# Substitutions in a minibinder against Acinetobacter DinB

The target was the damage-inducible protein DinB from Acinetobacter.

Target sequence: MSTSFKHYFLMMAYYNQWANQKLFAALSNLTEAQLNQDGGAYFRTVLHTANHLLIGDILWFERIRGLEPSNYALDDLIYTELKQLKQARFELDVRLLDLIMQSEPIKFDHFIKYLRRGQFYTEPLHEILAHIFNHQAHHRGQMHSMLHALTGESLELDLIFFQREYSHIYRLPQI

Starting binder sequence: MEKIEQVFYVPSKKTGEPRILVVYANGSEEELSLEEALELLKEYLEEHPDDDMVEIVINVLEKVLK

In silico complex, binder last:
Amino acid sequence: MSTSFKHYFLMMAYYNQWANQKLFAALSNLTEAQLNQDGGAYFRTVLHTANHLLIGDILWFERIRGLEPSNYALDDLIYTELKQLKQARFELDVRLLDLIMQSEPIKFDHFIKYLRRGQFYTEPLHEILAHIFNHQAHHRGQMHSMLHALTGESLELDLIFFQREYSHIYRLPQI
Amino acid sequence: MEKIEQVFYVPSKKTGEPRILVVYANGSEEELSLEEALELLKEYLEEHPDDDMVEIVINVLEKVLK
Repeated sequence: MSTSFKHYFLMMAYYNQWANQKLFAALSNLTEAQLNQDGGAYFRTVLHTANHLLIGDILWFERIRGLEPSNYALDDLIYTELKQLKQARFELDVRLLDLIMQSEPIKFDHFIKYLRRGQFYTEPLHEILAHIFNHQAHHRGQMHSMLHALTGESLELDLIFFQREYSHIYRLPQI
Repeated sequence: MEKIEQVFYVPSKKTGEPRILVVYANGSEEELSLEEALELLKEYLEEHPDDDMVEIVINVLEKVLK
């Protein structure tokens, strides 16, 4: 049986849960001053980068679901405490997994229409999901780099490490 | 109780319904219904009251089960 978009994105959603838990556990050891320290990233700090990543995912989830868009700027600080960010991150990761689980395989080829800054855009669901998980990896890399600069800690967050350890969660049995 | 390292929200392979996979620091795993997981995690939190991740999972499970 060949891999489908659904099967592929379930794997990516499980990886996302794993990677975020490992990263946020390490970030929990940072002081408030370190979370707010300018680390040179596009959004400057660990705290801003984590907020941006959450905001991006909220907005994409709303677009996929056809919901009224939240009124966030991409650089807003909607949570100033790491514990609040951890809870919001885990909750959204659960909702993203549920979205993928409940979608029939054909839905990944369906086009999503949304309004952004007065313009309509149309993309298939599978391209939007690819962006979401790629955007996650991009900003997790920025936060990981800032963590390493602050503490010397390095995390093994590569997808292949998750796959080697946890393939039993998502991989279909071979026939 | 062994220290919890990871908590996954996963579909049941049998039914597709949501379940919780608890991964312990020793590498053992326990797959539970949402209700079973809530009970186990609350007991765990009594022994590990500073475990923010477990507290967060409890809060999310209570919302989901509501």

All structures here were predicted, and the binding outcomes were computed from them rather than measured.

## 1. K13R

Edited by K13R, the binder was predicted to bind about as strongly as the starting design, which remained the reference. In a binder loop, K13 had hydrogen-bonded to the backbone of target H168 and rested against I169. Arginine reached the target backbone at H168 and R171 but gave up that packing, apparently an even trade.

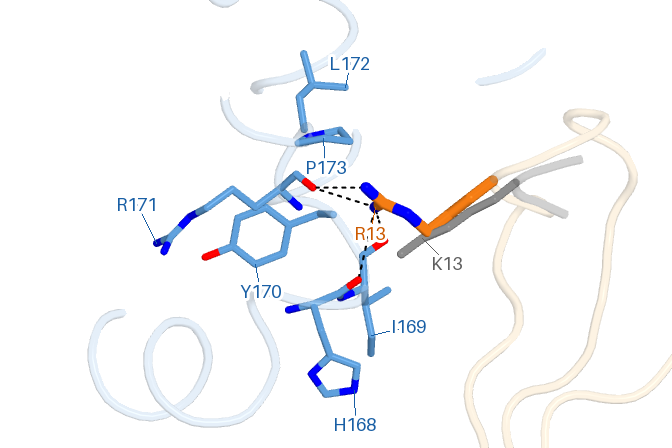
K13R near target H168, I169 and R171, with the old side chain in gray, the new one in orange and target residues in blue. In every panel, a dashed line is a polar contact in that particular model; some don't hold up in repeat predictions, and the text doesn't count them.

## 2. E29Y+I56W

In the E29Y+I56W variant, predicted binding was far weaker than in the reference. On the binder's third strand, E29 had hydrogen-bonded to target H168, while I56 on its second helix had lain against target K86, Q87 and F90. Neither new ring could be placed reliably. Crowding or a lost hydrogen bond may have been responsible, but the two substitutions could not be judged separately.

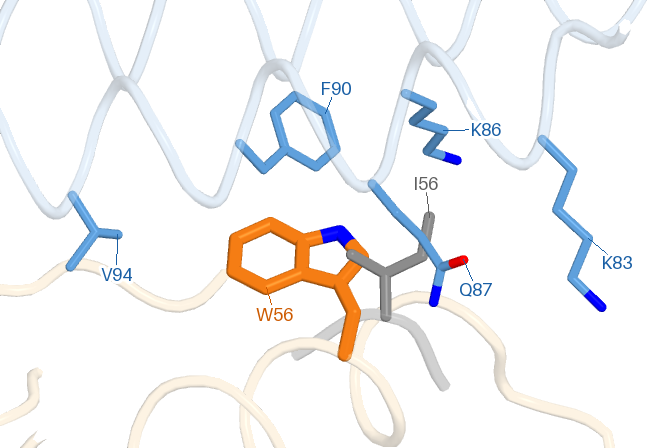
I56W near target K83, K86, Q87 and F90.

## 3. Q6G+K63L

The computed verdict on Q6G+K63L was probably no real difference in affinity. Glycine on the binder's first strand lost the packing against target W18 and only grazed Q21. Leucine on the second helix could not keep lysine's salt bridge to target E91. Small shifts in the contacts of binder F8 and Y9 may have compensated, or the original side chains may have contributed little.

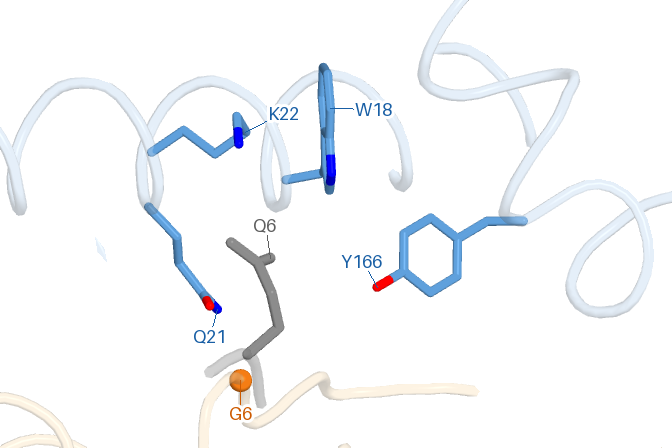
Q6G near target W18, Q21 and K22.

## 4. M53S

The modelled interaction with the target was essentially unaffected by M53S. Methionine on the binder's second helix had leaned on target F90, whereas the small, polar serine hydrogen-bonded to target K86. One kind of contact seemed to stand in for the other, and the starting design stayed the reference.

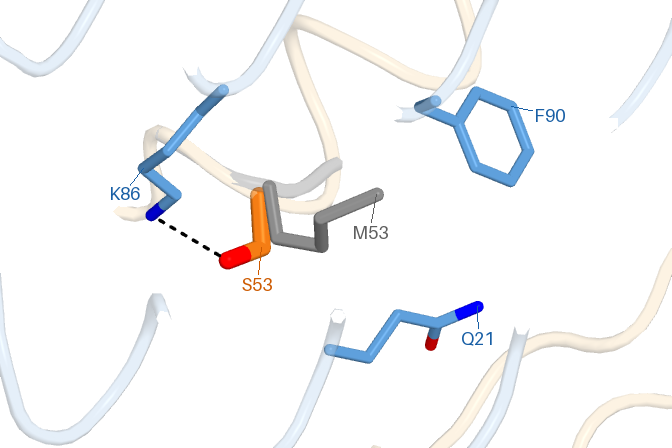
M53S near target Q21, K86 and F90.

## 5. Q6I

Placed in the reference, Q6I appeared favorable to predicted binding. Isoleucine on the binder's first strand met the same target residues as glutamine had, W18 and Q21, so no new partner explained the gain. A nonpolar, β-branched side chain plausibly suited both the tryptophan ring and the strand conformation better. Q6I was carried forward into the new reference.

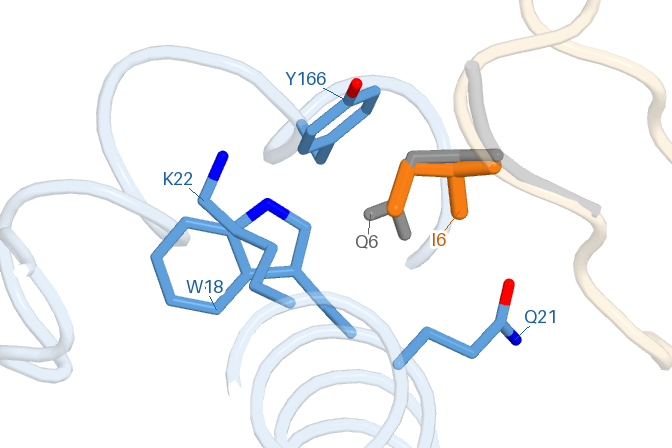
Q6I near target W18, Q21 and K22.

## 6. Y9F

With Y9F, the binder was expected to bind less strongly. This first-strand residue kept its backbone hydrogen bond to target Q17, but without the hydroxyl it lost the bond to target D98. The ring stayed on target V94 while exchanging L97 and D98 for F90, and binder N59 lost its hydrogen bond to target Q87. In this background, the cost may have come from that rearrangement as much as from the hydroxyl itself.

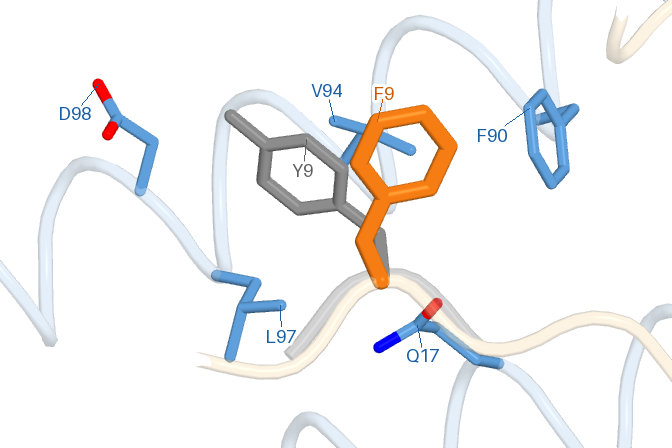
Y9F near target Q17, F90, V94, L97 and D98.

## 7. K13R

When K13R was added to the Q6I reference, computed binding stayed about as strong as before. Here the binder's loop lysine only brushed target H168, whereas arginine hydrogen-bonded to the target backbone at H168, I169 and R171. Such bonds compete with water and restrain a flexible side chain, which may be why they brought no clear advantage.

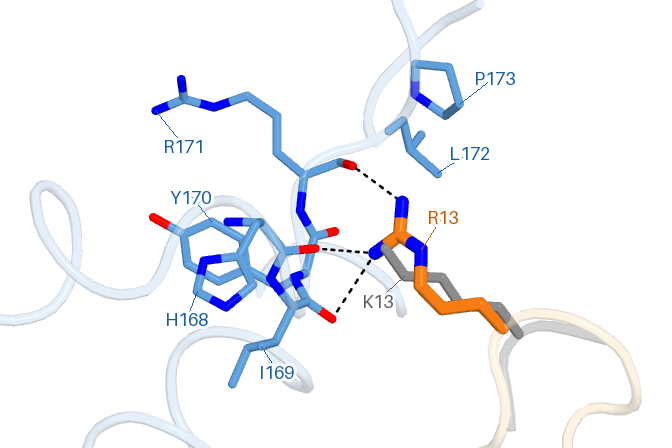
K13R beside target H168, I169 and R171.

## 8. F8K+L21R

For F8K+L21R, the prediction was a large loss in affinity. On the binder's first strand, F8 had nestled among target W18, F162, Y166 and I169, and L21 on the second strand had also covered target I169. Lysine offered only a hydrogen bond to target Y166, which arginine scarcely reached. Binder V10 and V23 lost their packing too. Two positive charges probably fitted this hydrophobic patch poorly, although the share of each was unknown.

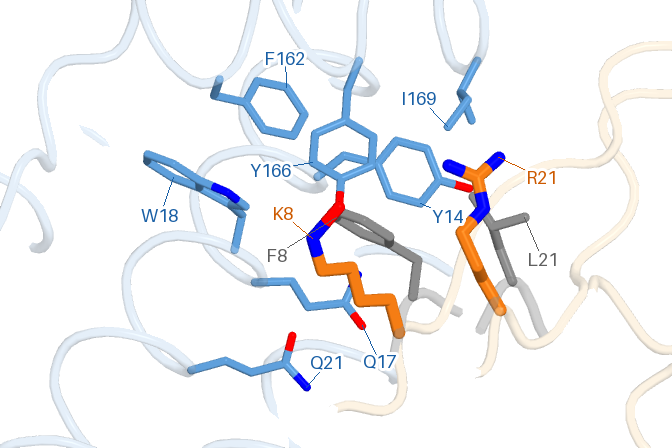
F8K+L21R near target W18, F162, Y166 and I169.

## 9. E29Q+I56M

The predicted interaction changed little with E29Q+I56M. Glutamine on the binder's third strand preserved the hydrogen bond to target H168, and methionine on the second helix still lay against target K86, Q87 and F90. Other contacts came and went, but both substitutions seemed to conserve the chemistry that mattered. The reference still carried Q6I alone.

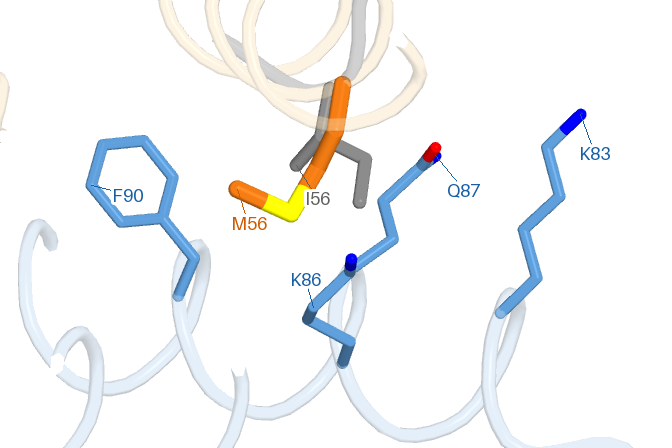
I56M near target K86, Q87 and F90.

## 10. Y9F+V60Y

In the models, Y9F+V60Y seemed favorable to binding. On the binder's second helix, Y60 kept valine's contacts with target F90 and E91 and extended to V94. On the first strand, F9 again lacked the hydrogen bond to target D98, but this time stayed against target V94, L97 and D98.

Because Y9F alone had hurt the same reference, the gain pointed to V60Y, whose larger ring may have filled space and supported binder F9. Both substitutions joined the reference.

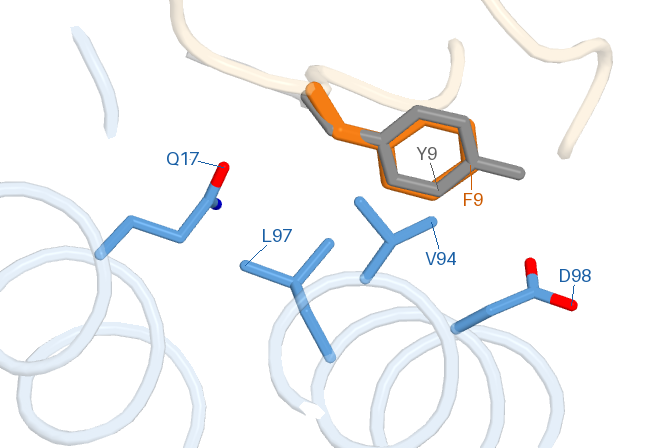
Y9F beside target Q17, V94, L97 and D98.

## 11. D52S+M53F

Edited by D52S+M53F, the binder was predicted to hold the target less strongly. On its second helix, serine hydrogen-bonded to target K86, which aspartate had only skimmed, and phenylalanine kept methionine's target partners, Q21 and F90. Farther away, the backbone hydrogen bond of binder F9 moved from target Q17 to Y14, and binder F9 and P11 both left target L97. The pair may have nudged the first strand out of place, and it was not kept.

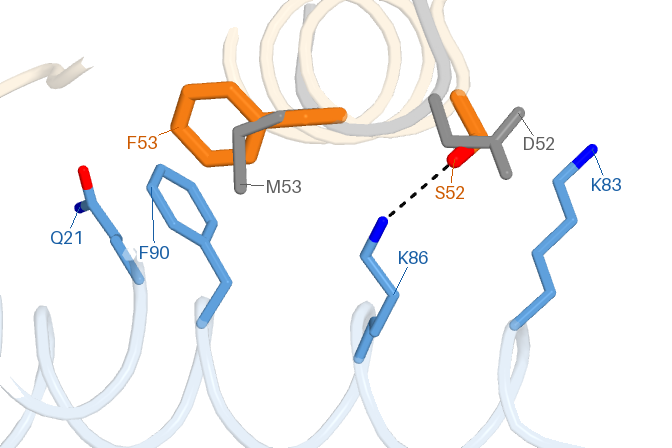
D52S+M53F near target Q21, K83, K86 and F90.

## 12. E29K

In the E29K variant, modelled binding was much weaker than in the reference. Lysine on the binder's third strand lay against target Y166, abandoning glutamate's hydrogen bond and packing with target H168. Binder K13 also lost its bond to the backbone of target I169. Glutamate and glutamine can accept a hydrogen bond from histidine, whereas charged lysine cannot, so this result and design 9 suggested that a well-placed acceptor mattered more than a negative charge.

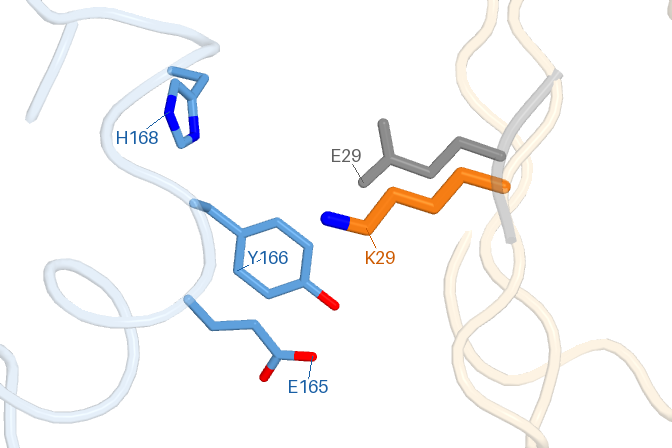
E29K near target E165, Y166 and H168.

## 13. P11F

The computed verdict on P11F was a probable gain in affinity. Proline on the binder's first strand had touched target L97 and M101. Phenylalanine kept both, added target D98 and made a backbone hydrogen bond to target Y14. Replacing proline provides a backbone NH, and the ring offers more surface, so either could have helped. Despite a few lost contacts elsewhere, this design became the reference.

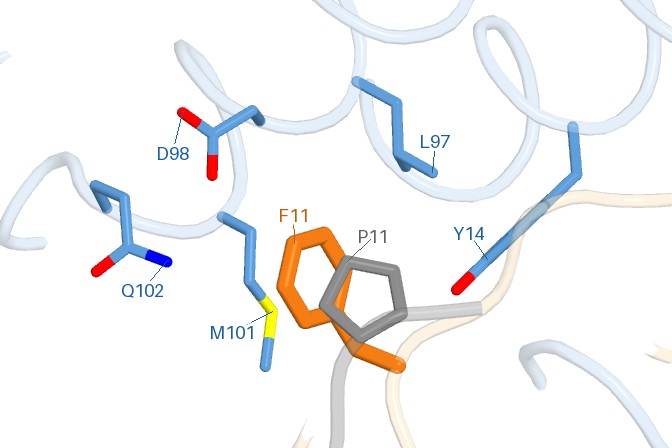
P11F near target Y14, L97, D98 and M101.

## 14. V7T

The interaction between the target and the V7T variant was predicted to be largely unaffected. This position on the binder's first strand bonded to target Q21 through its backbone, with either side chain. Threonine is also close to valine in shape, which probably left the strand undisturbed.

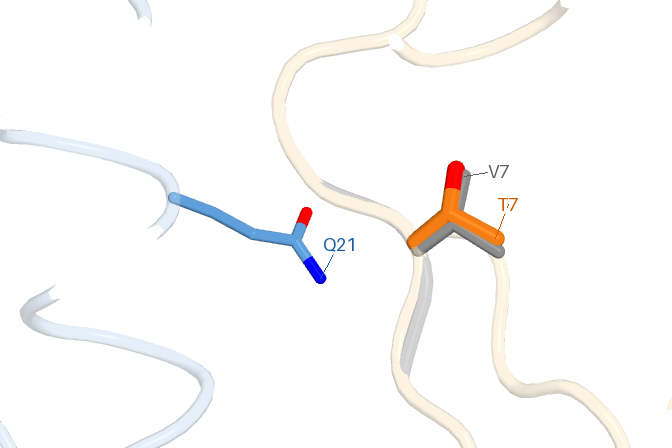
V7T beside target Q21.

## 15. F9R

Placed in the reference, F9R seemed inconsequential for computed binding. Arginine on the binder's first strand retained the backbone bond to target Q17 and the contact with V94, while trading packing against target L97 for a salt bridge with D98. The position bordered both nonpolar and acidic surface, and apparently could make use of either.

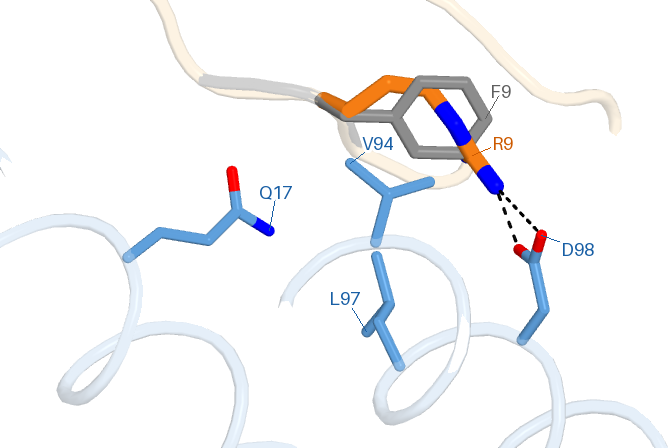
F9R near target Q17, V94, L97 and D98.

## 16. F9Y

With F9Y, the binder was expected to bind about as strongly as the reference. The restored first-strand tyrosine kept the backbone bond to target Q17 and touched V94, but lost target L97 and did not regain its hydrogen bond to D98. Its advantage in design 6 therefore seemed to depend on the surroundings, which now included binder Y60 and F11. The reference kept F9.

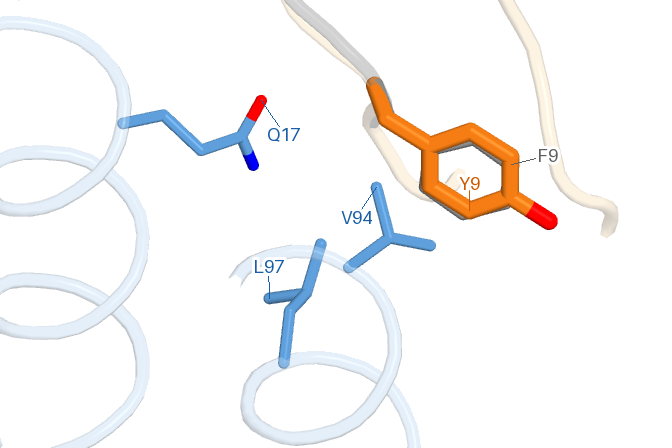
F9Y near target Q17, V94 and L97.

## 17. K63A

In the K63A variant, predicted binding roughly matched the reference. Alanine on the binder's second helix removed the salt bridge to target E91 and made no lasting contact of its own. As in design 3, this ion pair appeared dispensable, perhaps because water satisfied the charges nearly as well. The substitution was not carried forward.

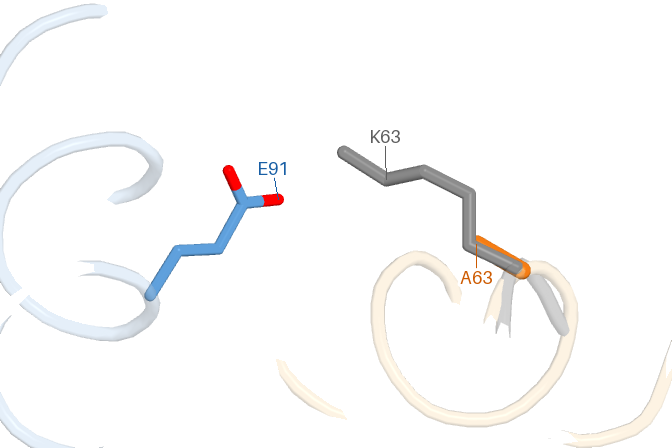
K63A beside target E91.

## What the predictions favored

The best design was design 13, carrying Q6I+Y9F+P11F+V60Y. It was predicted to bind far better than the start, and its interface was modelled with confidence.

Final binder sequence: MEKIEIVFFVFSKKTGEPRILVVYANGSEEELSLEEALELLKEYLEEHPDDDMVEIVINYLEKVLK

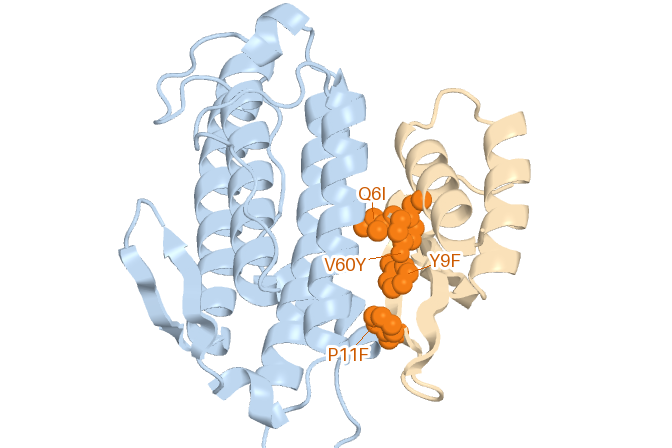
The whole final complex, with the target in pale blue, the binder in pale orange and the side chains that differ from the start as orange spheres.

The predictions favored a largely nonpolar first strand on the binder, held by backbone hydrogen bonds to target Y14, Q17 and Q21. They preferred isoleucine at binder position 6, against target W18, and phenylalanine at 11, against target L97 and M101. Between them, binder F8 filled the patch formed by target W18, F162, Y166 and I169, with binder L21 alongside. On the second helix, the favored arrangement covered target F90 with an aromatic side chain at binder position 60 and a medium-sized hydrophobic one at 56. Binder position 29 did best with glutamate or glutamine hydrogen-bonded to target H168.

Binder positions 7, 13 and 63 tolerated the substitutions tried, and position 9 accepted phenylalanine, tyrosine or arginine once Y60 and F11 were present. The predictions argued against lysine at binder position 29 and against Y9F without V60Y. They also disfavored three changes tested only as pairs: positive charges at 8 and 21, large rings at 29 and 56, and serine at 52 with phenylalanine at 53.